Scientist: The target is a bacterial acylphosphatase.

Target sequence: MVKKSIERLHATVFGRVQGVSFRFYTRDTASELDLTGWVANRYDGSVEVVAEGPRAALDRLLEFLHQGPPMARIDQVQHEYFPATGEFKHFTIE

Starting nanobody sequence: QVQLVESGGGMVQPGGSLRLSCAASGFHFMLFDMSWVRRAPGKGPEWVSYISYNGSEIDYADSVKGRFTISRDNAKNTLYLQMNSLKPEDTALYYCARVKVGSDELSYSIWGQGTQVTVSS

Predicted structure:
């Protein structure tokens, strides 16, 4: 059995992404995927996401971030992968 | 509530056809790979077919290849199994199951209650 490693996704979502339940949908999606981390609004109007888990699950979350909830308009998703720290127990809204 | 509900089972004669449906609710169906698994009388569970979340990858057990077709409609949150040229050996309780994302082995986080398929003269 090959030991599965976890990674960290750091993403920033630009567009009309605040005030459209984006953080709520993101937390629900991440929890369904068994990811940990957080999602937060930034003062510049973007949404910031940090998630940890298997790469396949992170990639599924990233696909959701490009789609967004029904009321959102997604202009850009910037992202990068890092080694995970394992510091999170749950996925929370910050 | 996260839920999978199978339907479309019934009694058919050998050579007949059935189409099973699995209605998903309470989760983002479009993010998950899915399988059909069956349990015949006196036997353990047998994997039947798999379809990836976006439909790009599909696989079948050798015993059903060429006779069964798995499909999904992500807009309707529904998984399907078209079963043609049915044989008595296909008699089983058929479950749809949600595949865990990121597991090294094929494993399931959620199942339905199953729908019965009976093939007999």
């Amino acid at each position: 059995m090959v030991k599965k490693s976890i990674e960290r996704l750091h993403a920033t979502v630009f567009g009309r992404v605040q005030g459209v339940s984006f953080r709520f949908y993101t937390r629900d999606t991440a929890s369904e995927l068994d990811l940990t981390g957080w999602v937060a609004n930034r003062y510049d109007g973007s949404v910031e996401v940090v998630a940890e888990g298997p790469r396949a699950a992170l990639d599924r979350l990233l696909e959701f971030l490009h789609q967004g909830p029904p009321m959102a308009r997604i202009d850009q998703v910037q992202h990068e992968y890092f080694p995970a720290t394992g510091e999170f127990k749950h996925f929370t809204i910050e | 509530q996260v839920q999978l509900v199978e339907s479309g089972g019934g009694m058919v004669q050998p050579g007949g056809s059935l189409r099973l449906s699995c209605a998903a609710s309470g989760f983002h169906f479009m993010l998950f790979d899915m399988s059909w698994v069956r349990r015949a009388p006196g036997k353990g569970p047998e994997w039947v077919s798999y379809i990836s979340y976006n439909g790009s990858e599909i696989d079948y057990a050798d015993s059903v290849k060429g006779r069964f077709t798995i499909s999904r409609d992500n807009a309707k949150n529904t998984l399907y199994l078209q079963m043609n040229s049915l044989k008595p050996e296909d008699t089983a309780l058929y479950y749809c199951a949600r595949v865990k994302v990121g597991s090294d082995e094929l494993s399931y986080s959620i199942w339905g209650q199953g729908t019965q398929v009976t093939v007999s003269s």

Colleague: The structures and binding outcomes here are all computer predictions, not measurements.

Scientist: Numbering each chain sequentially, what does Met30→Tyr in the binder's CDR1 do?

Colleague: Predicted binding is stronger, and this becomes the working design. Methionine rests against Gln67 on a target helix. Tyrosine keeps that contact and adds a hydrogen bond to the same residue. A broad ring with a polar tip plausibly suits the glutamine's amide.

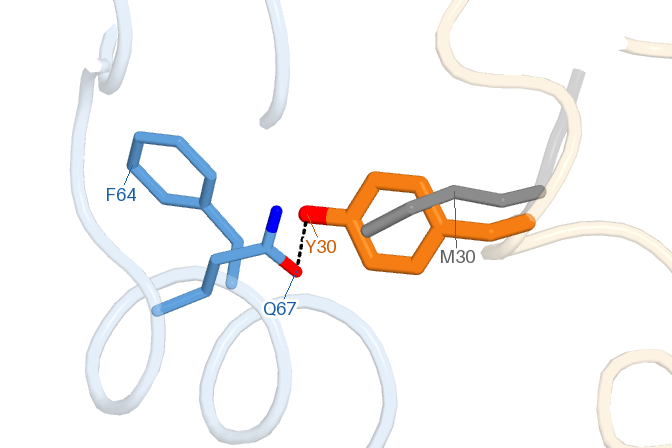
Met30→Tyr near target Phe64 and Gln67, with the old side chain gray, the new one orange and target residues blue. The close-ups each come from a single predicted structure, whose polar contacts are dashed; the text goes by what most predictions agree on, which may be fewer bonds.

Scientist: What about Val101→Trp, in CDR3?

Colleague: It comes out far behind in the prediction. Valine nestles against the target's Leu33, Ala56 and Ala57, a nonpolar patch formed by helices. Tryptophan cannot be placed reliably, so its contacts are unknown, but it is probably too bulky for the spot. Valine stays.

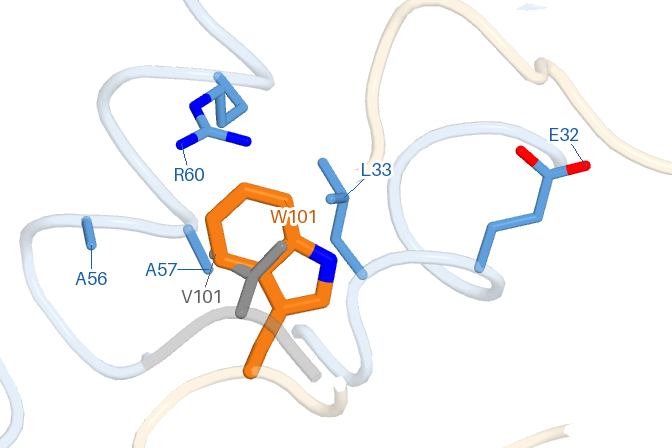
Val101→Trp with target Glu32, Leu33, Ala56, Ala57 and Arg60.

Scientist: And the CDR1 pair His28→Lys/Phe32→Asp?

Colleague: That design is expected to be a much weaker binder. The binder's His28 hydrogen-bonds to target Glu32, while its Phe32 lies against target Glu32 and Leu33. No dependable arrangement emerges after the edits. Aspartate would put a negative charge near a glutamate and remove a ring, but either edit could be responsible.

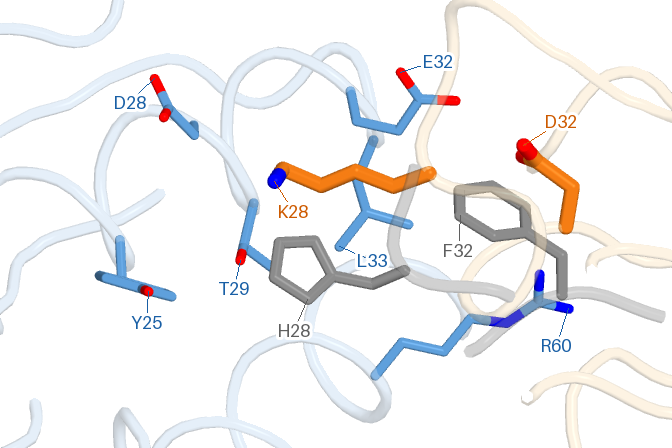
His28→Lys/Phe32→Asp with target residues including Thr29, Glu32 and Leu33.

Scientist: How does Tyr30→Arg compare with the working design?

Colleague: It is predicted to bind worse. Arginine still hydrogen-bonds to target Gln67 but loses the ring's packing against it. Binder Val101 gains contact with target Arg60, without making up the difference. This suggests that a hydrogen bond alone is not enough at position 30.

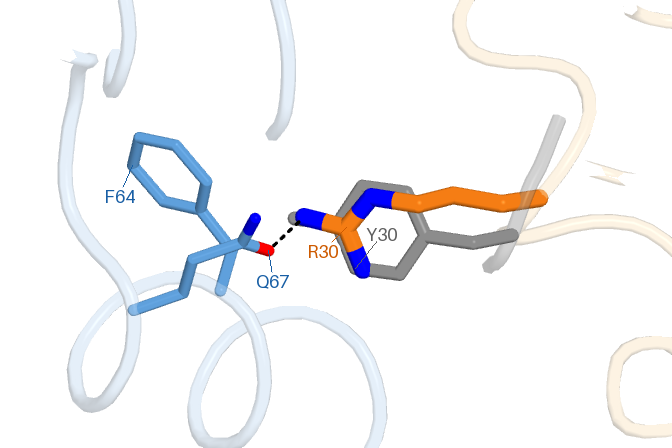
Tyr30→Arg beside target Phe64 and Gln67.

Scientist: What happens with Phe27→Lys/Leu31→Thr, also in CDR1?

Colleague: Predicted binding is far weaker. In the working design, Phe27 only grazes target Glu32, whereas Leu31 touches target Glu63 and makes a backbone hydrogen bond to target Arg60. The edited complex is too uncertain to read. Shortening the leucine may cost useful packing, though its effect cannot be separated from the lysine's.

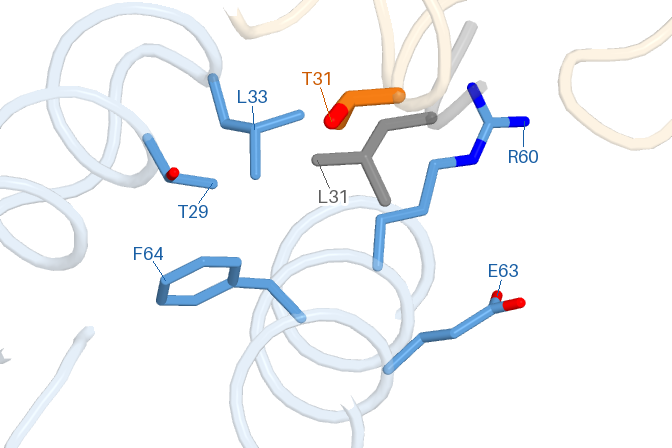
Leu31→Thr with target Thr29, Leu33, Arg60, Glu63 and Phe64.

Scientist: And Tyr30→Ser?

Colleague: This edit is predicted to weaken binding. Tyrosine both leans on and hydrogen-bonds to target Gln67, while serine makes no lasting contact with the target. It has a hydroxyl too, but seems too short to reach. Tyr30 stays.

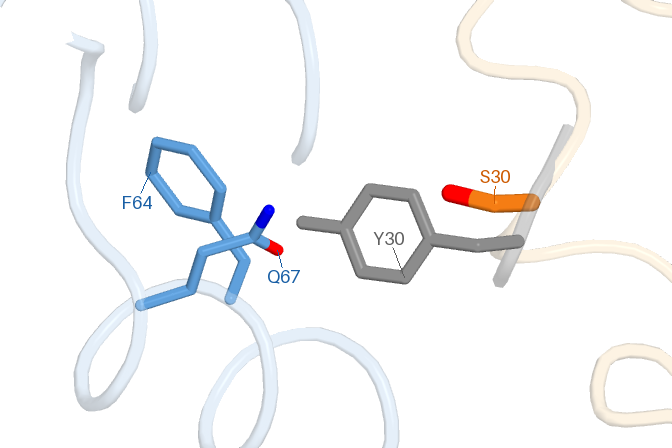
Tyr30→Ser near target Phe64 and Gln67.

Scientist: What does His28→Thr/Ile58→Thr do, across CDR1 and CDR2?

Colleague: It comes out ahead in the prediction, and both edits join the working design. Thr28 gives up histidine's hydrogen bonds and packing with target Glu32 and just brushes target Thr29. That glutamate now forms a salt bridge with binder Arg98 and contacts binder Phe27, while binder Val101 reaches target Arg60. Removing histidine may free the glutamate for a charged partner. Position 58 has no steady target contact before or after, but neither edit can be credited alone.

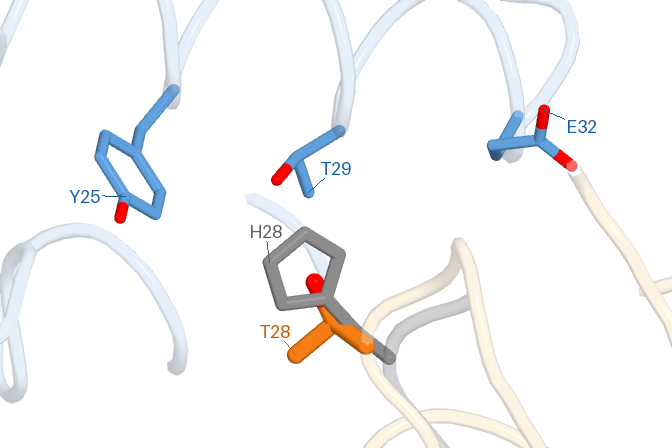
His28→Thr with target Tyr25, Thr29 and Glu32.

Scientist: From there, how does Tyr30→Phe/Arg98→His fare?

Colleague: It is predicted to bind much worse. At this point binder Tyr30 rests on target Gln67 without the hydrogen bond, and Arg98, in CDR3, pairs with target Glu32. The new design has no trustworthy pose. Histidine is shorter than arginine and mostly neutral, so losing the salt bridge is a likely cause, although the missing tyrosine hydroxyl could also matter.

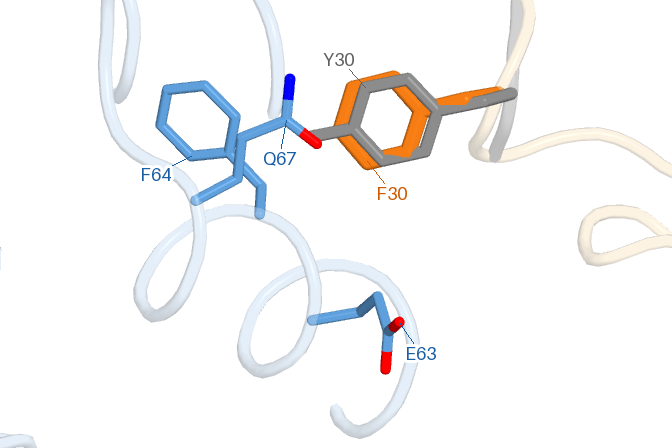
Tyr30→Phe with target Glu63, Phe64 and Gln67.

Scientist: What about Val101→Asp?

Colleague: Predicted binding is much weaker. Valine sits against the target's Leu33, Ala56, Ala57 and Arg60, and with aspartate there is no reliable placement. Despite the nearby arginine, burying a charge against a largely nonpolar patch is probably costly.

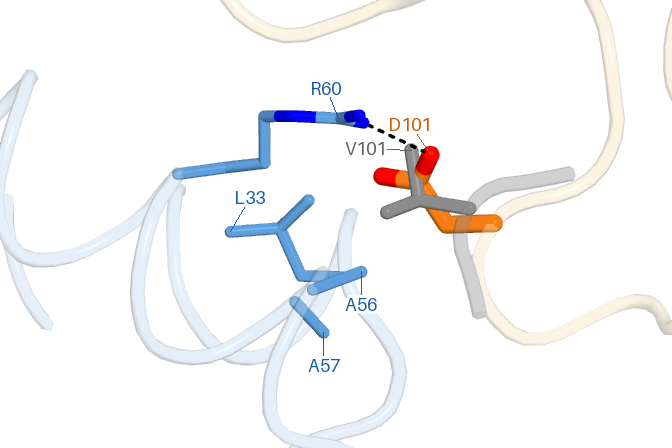
Val101→Asp with target Leu33, Ala56, Ala57 and Arg60.

Scientist: Back in CDR1, what does Tyr30→Pro give?

Colleague: A design that comes out behind in the prediction. Proline loses the contact with target Gln67, and its neighbours change partners. Binder Thr28 gains hydrogen bonds to target Glu32, while binder Phe27 loses its packing there. Binder Leu31 trades packing on target Arg60 and Glu63 for that same glutamate. The new contacts apparently do not repay the losses.

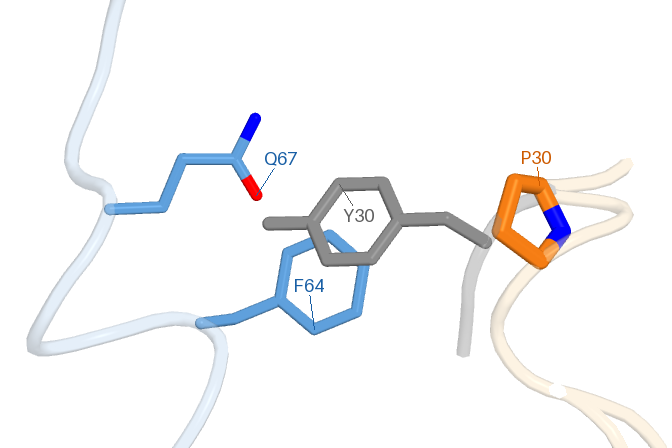
Tyr30→Pro beside target Phe64 and Gln67.

Scientist: And Tyr30→Ser, now that the binder has Thr28 and Thr58?

Colleague: It is again expected to be a weaker binder. Serine lets go of target Gln67, and the loop's contacts shift much as with proline, except that binder Leu31 settles on target Thr29. Similar shifts from such different residues suggest that tyrosine helps position CDR1. The working design keeps it.

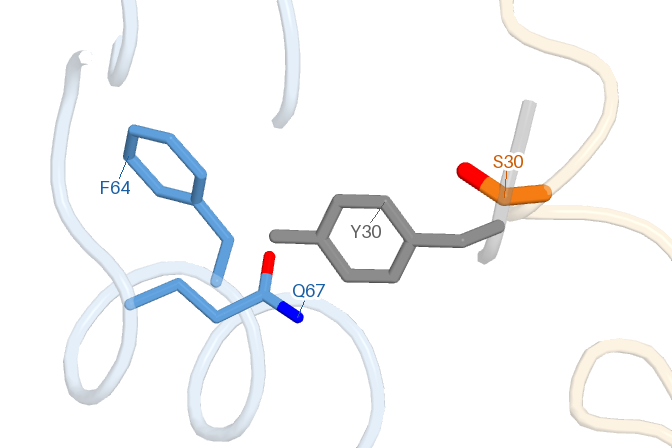
Tyr30→Ser with target Phe64 and Gln67.

Scientist: How about Thr28→Ala?

Colleague: It is predicted to strengthen binding, so Ala28 enters the working design. Like threonine, alanine only skims target Thr29. Elsewhere, binder Gly102 gains a backbone hydrogen bond to target Lys4, and binder Phe27 eases off target Glu32. The local contacts don't explain the gain, though the binder may sit a little differently.

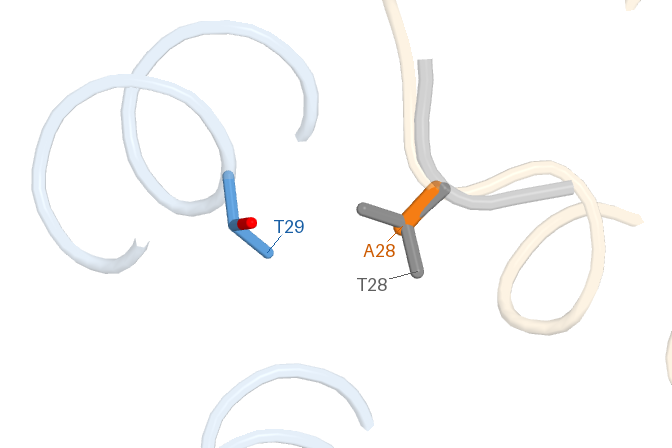
Thr28→Ala next to target Thr29.

Scientist: What does the neighbouring edit, Phe27→Tyr, do?

Colleague: Predicted binding is about the same. Either ring makes only glancing contact with target Glu32, and the added hydroxyl finds no steady partner on the target. Phe27 is retained.

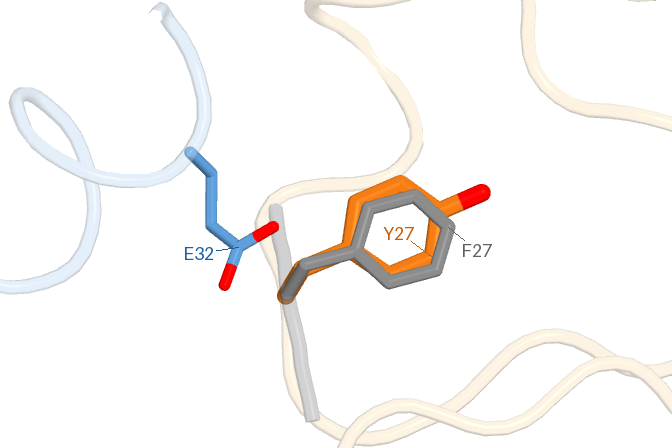
Phe27→Tyr next to target Glu32.

Scientist: And Asp33→Arg, in CDR1?

Colleague: That falls far behind in the prediction. Binder Asp33 forms a salt bridge with Arg60 on a target helix. The edited binder cannot be positioned with confidence, but reversing the charge would presumably replace that attraction with repulsion between two arginines.

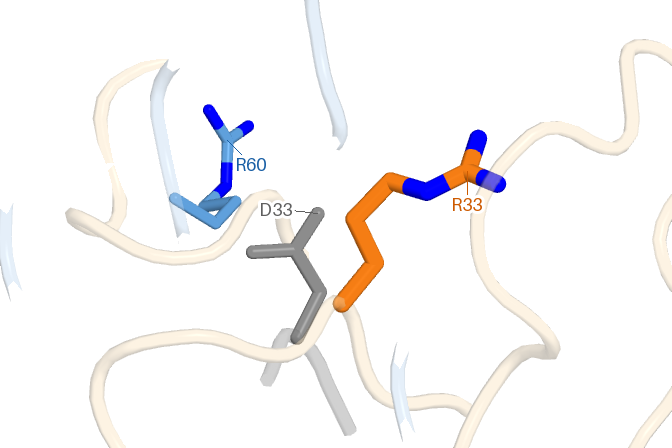
Asp33→Arg beside target Arg60.

Scientist: How does Val101→Ala turn out?

Colleague: It is predicted to weaken binding greatly. Of valine's target partners, Leu33, Ala56, Ala57 and Arg60, alanine keeps only Ala57. The backbone hydrogen bond between binder Gly102 and target Lys4 also disappears. Being nonpolar seems insufficient unless the side chain also fills the space.

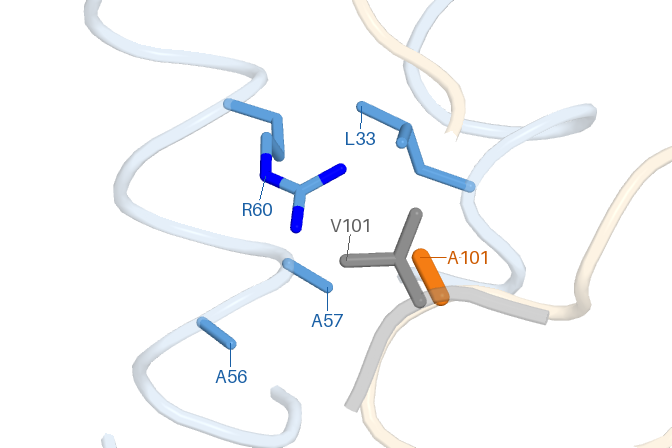
Val101→Ala with target Leu33, Ala56, Ala57 and Arg60.

Scientist: What about Gly102→Asp, one step along CDR3?

Colleague: The design is predicted to bind worse, so glycine stays. Aspartate preserves the backbone hydrogen bond to Lys4, in a target loop, and adds contact with target Pro54 and Ala56. Those contacts don't account for the loss. Partly burying a charge, or giving up glycine's backbone freedom, might.

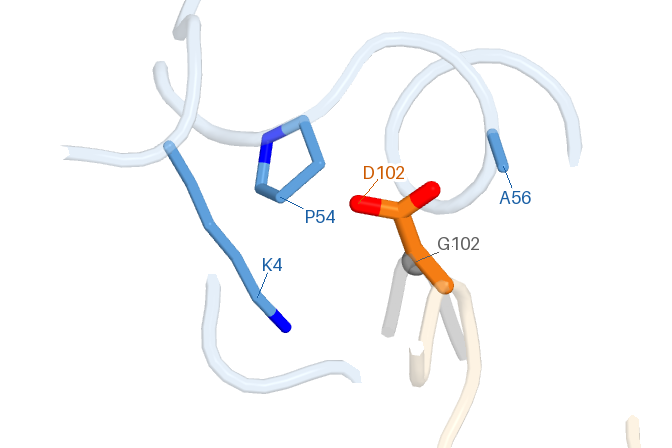
Gly102→Asp with target Lys4, Pro54 and Ala56.

Scientist: And Phe27→Arg/Val101→Met?

Colleague: Predicted binding is far weaker. Where binder Phe27 hardly met target Glu32, arginine lies against target Tyr25 and forms a salt bridge with target Asp28. Binder Tyr30 also regains its hydrogen bond to target Gln67. Methionine keeps valine's contacts with target Leu33, Ala57 and Arg60 but loses Ala56. A poorer fit there would agree with the other edits at 101, but the pair leaves the cause open.

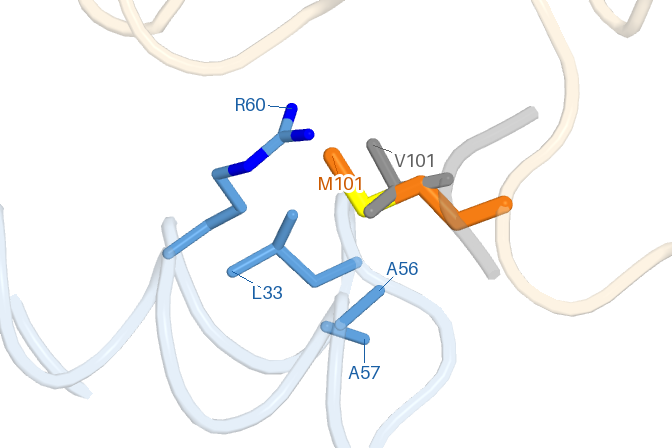
Val101→Met with target Leu33, Ala56, Ala57 and Arg60.

Scientist: Which design is best overall?

Colleague: The working design carrying His28→Ala/Met30→Tyr/Ile58→Thr relative to the start. It is predicted to bind far better than the starting nanobody, and its interface is modelled with confidence.

Final sequence: QVQLVESGGGMVQPGGSLRLSCAASGFAFYLFDMSWVRRAPGKGPEWVSYISYNGSETDYADSVKGRFTISRDNAKNTLYLQMNSLKPEDTALYYCARVKVGSDELSYSIWGQGTQVTVSS

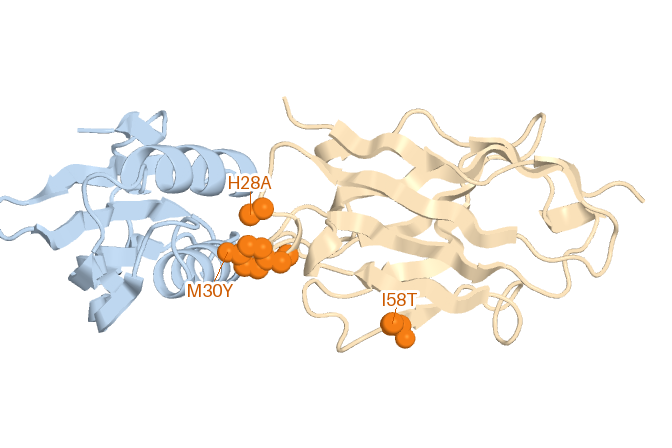
The whole final complex, with the target pale blue, the binder pale orange and side chains that differ from the start as orange spheres.

Scientist: So what does this target want from a binder?

Colleague: The predictions favor a close nonpolar fit against its helices, flanked by complementary charges. At binder position 101, that means a compact, branched valine against target Leu33, Ala56, Ala57 and Arg60. The charges are binder Asp33, opposite target Arg60, and binder Arg98, opposite target Glu32.

Around these, the predictions favor tyrosine at 30 to reach target Gln67, a small residue at 28, and glycine at 102, with its backbone hydrogen bond to target Lys4. Binder Leu31 contacts target Arg60 and Glu63, and binder Phe32 covers target Glu32 and Leu33. Binder Tyr53, in CDR2, rests on target Arg60 and hydrogen-bonds to target Glu63. The preferences at 31, 32 and 98 are less certain because those positions change only in pairs, and 53 is never varied.

The predictions argue against shrinking, greatly enlarging or charging position 101, reversing the charge at 33, putting serine, proline or arginine at 30, and placing aspartate at 102. They also caution against judging an edit by added contacts alone, since a design can gain a salt bridge and still be expected to bind much worse.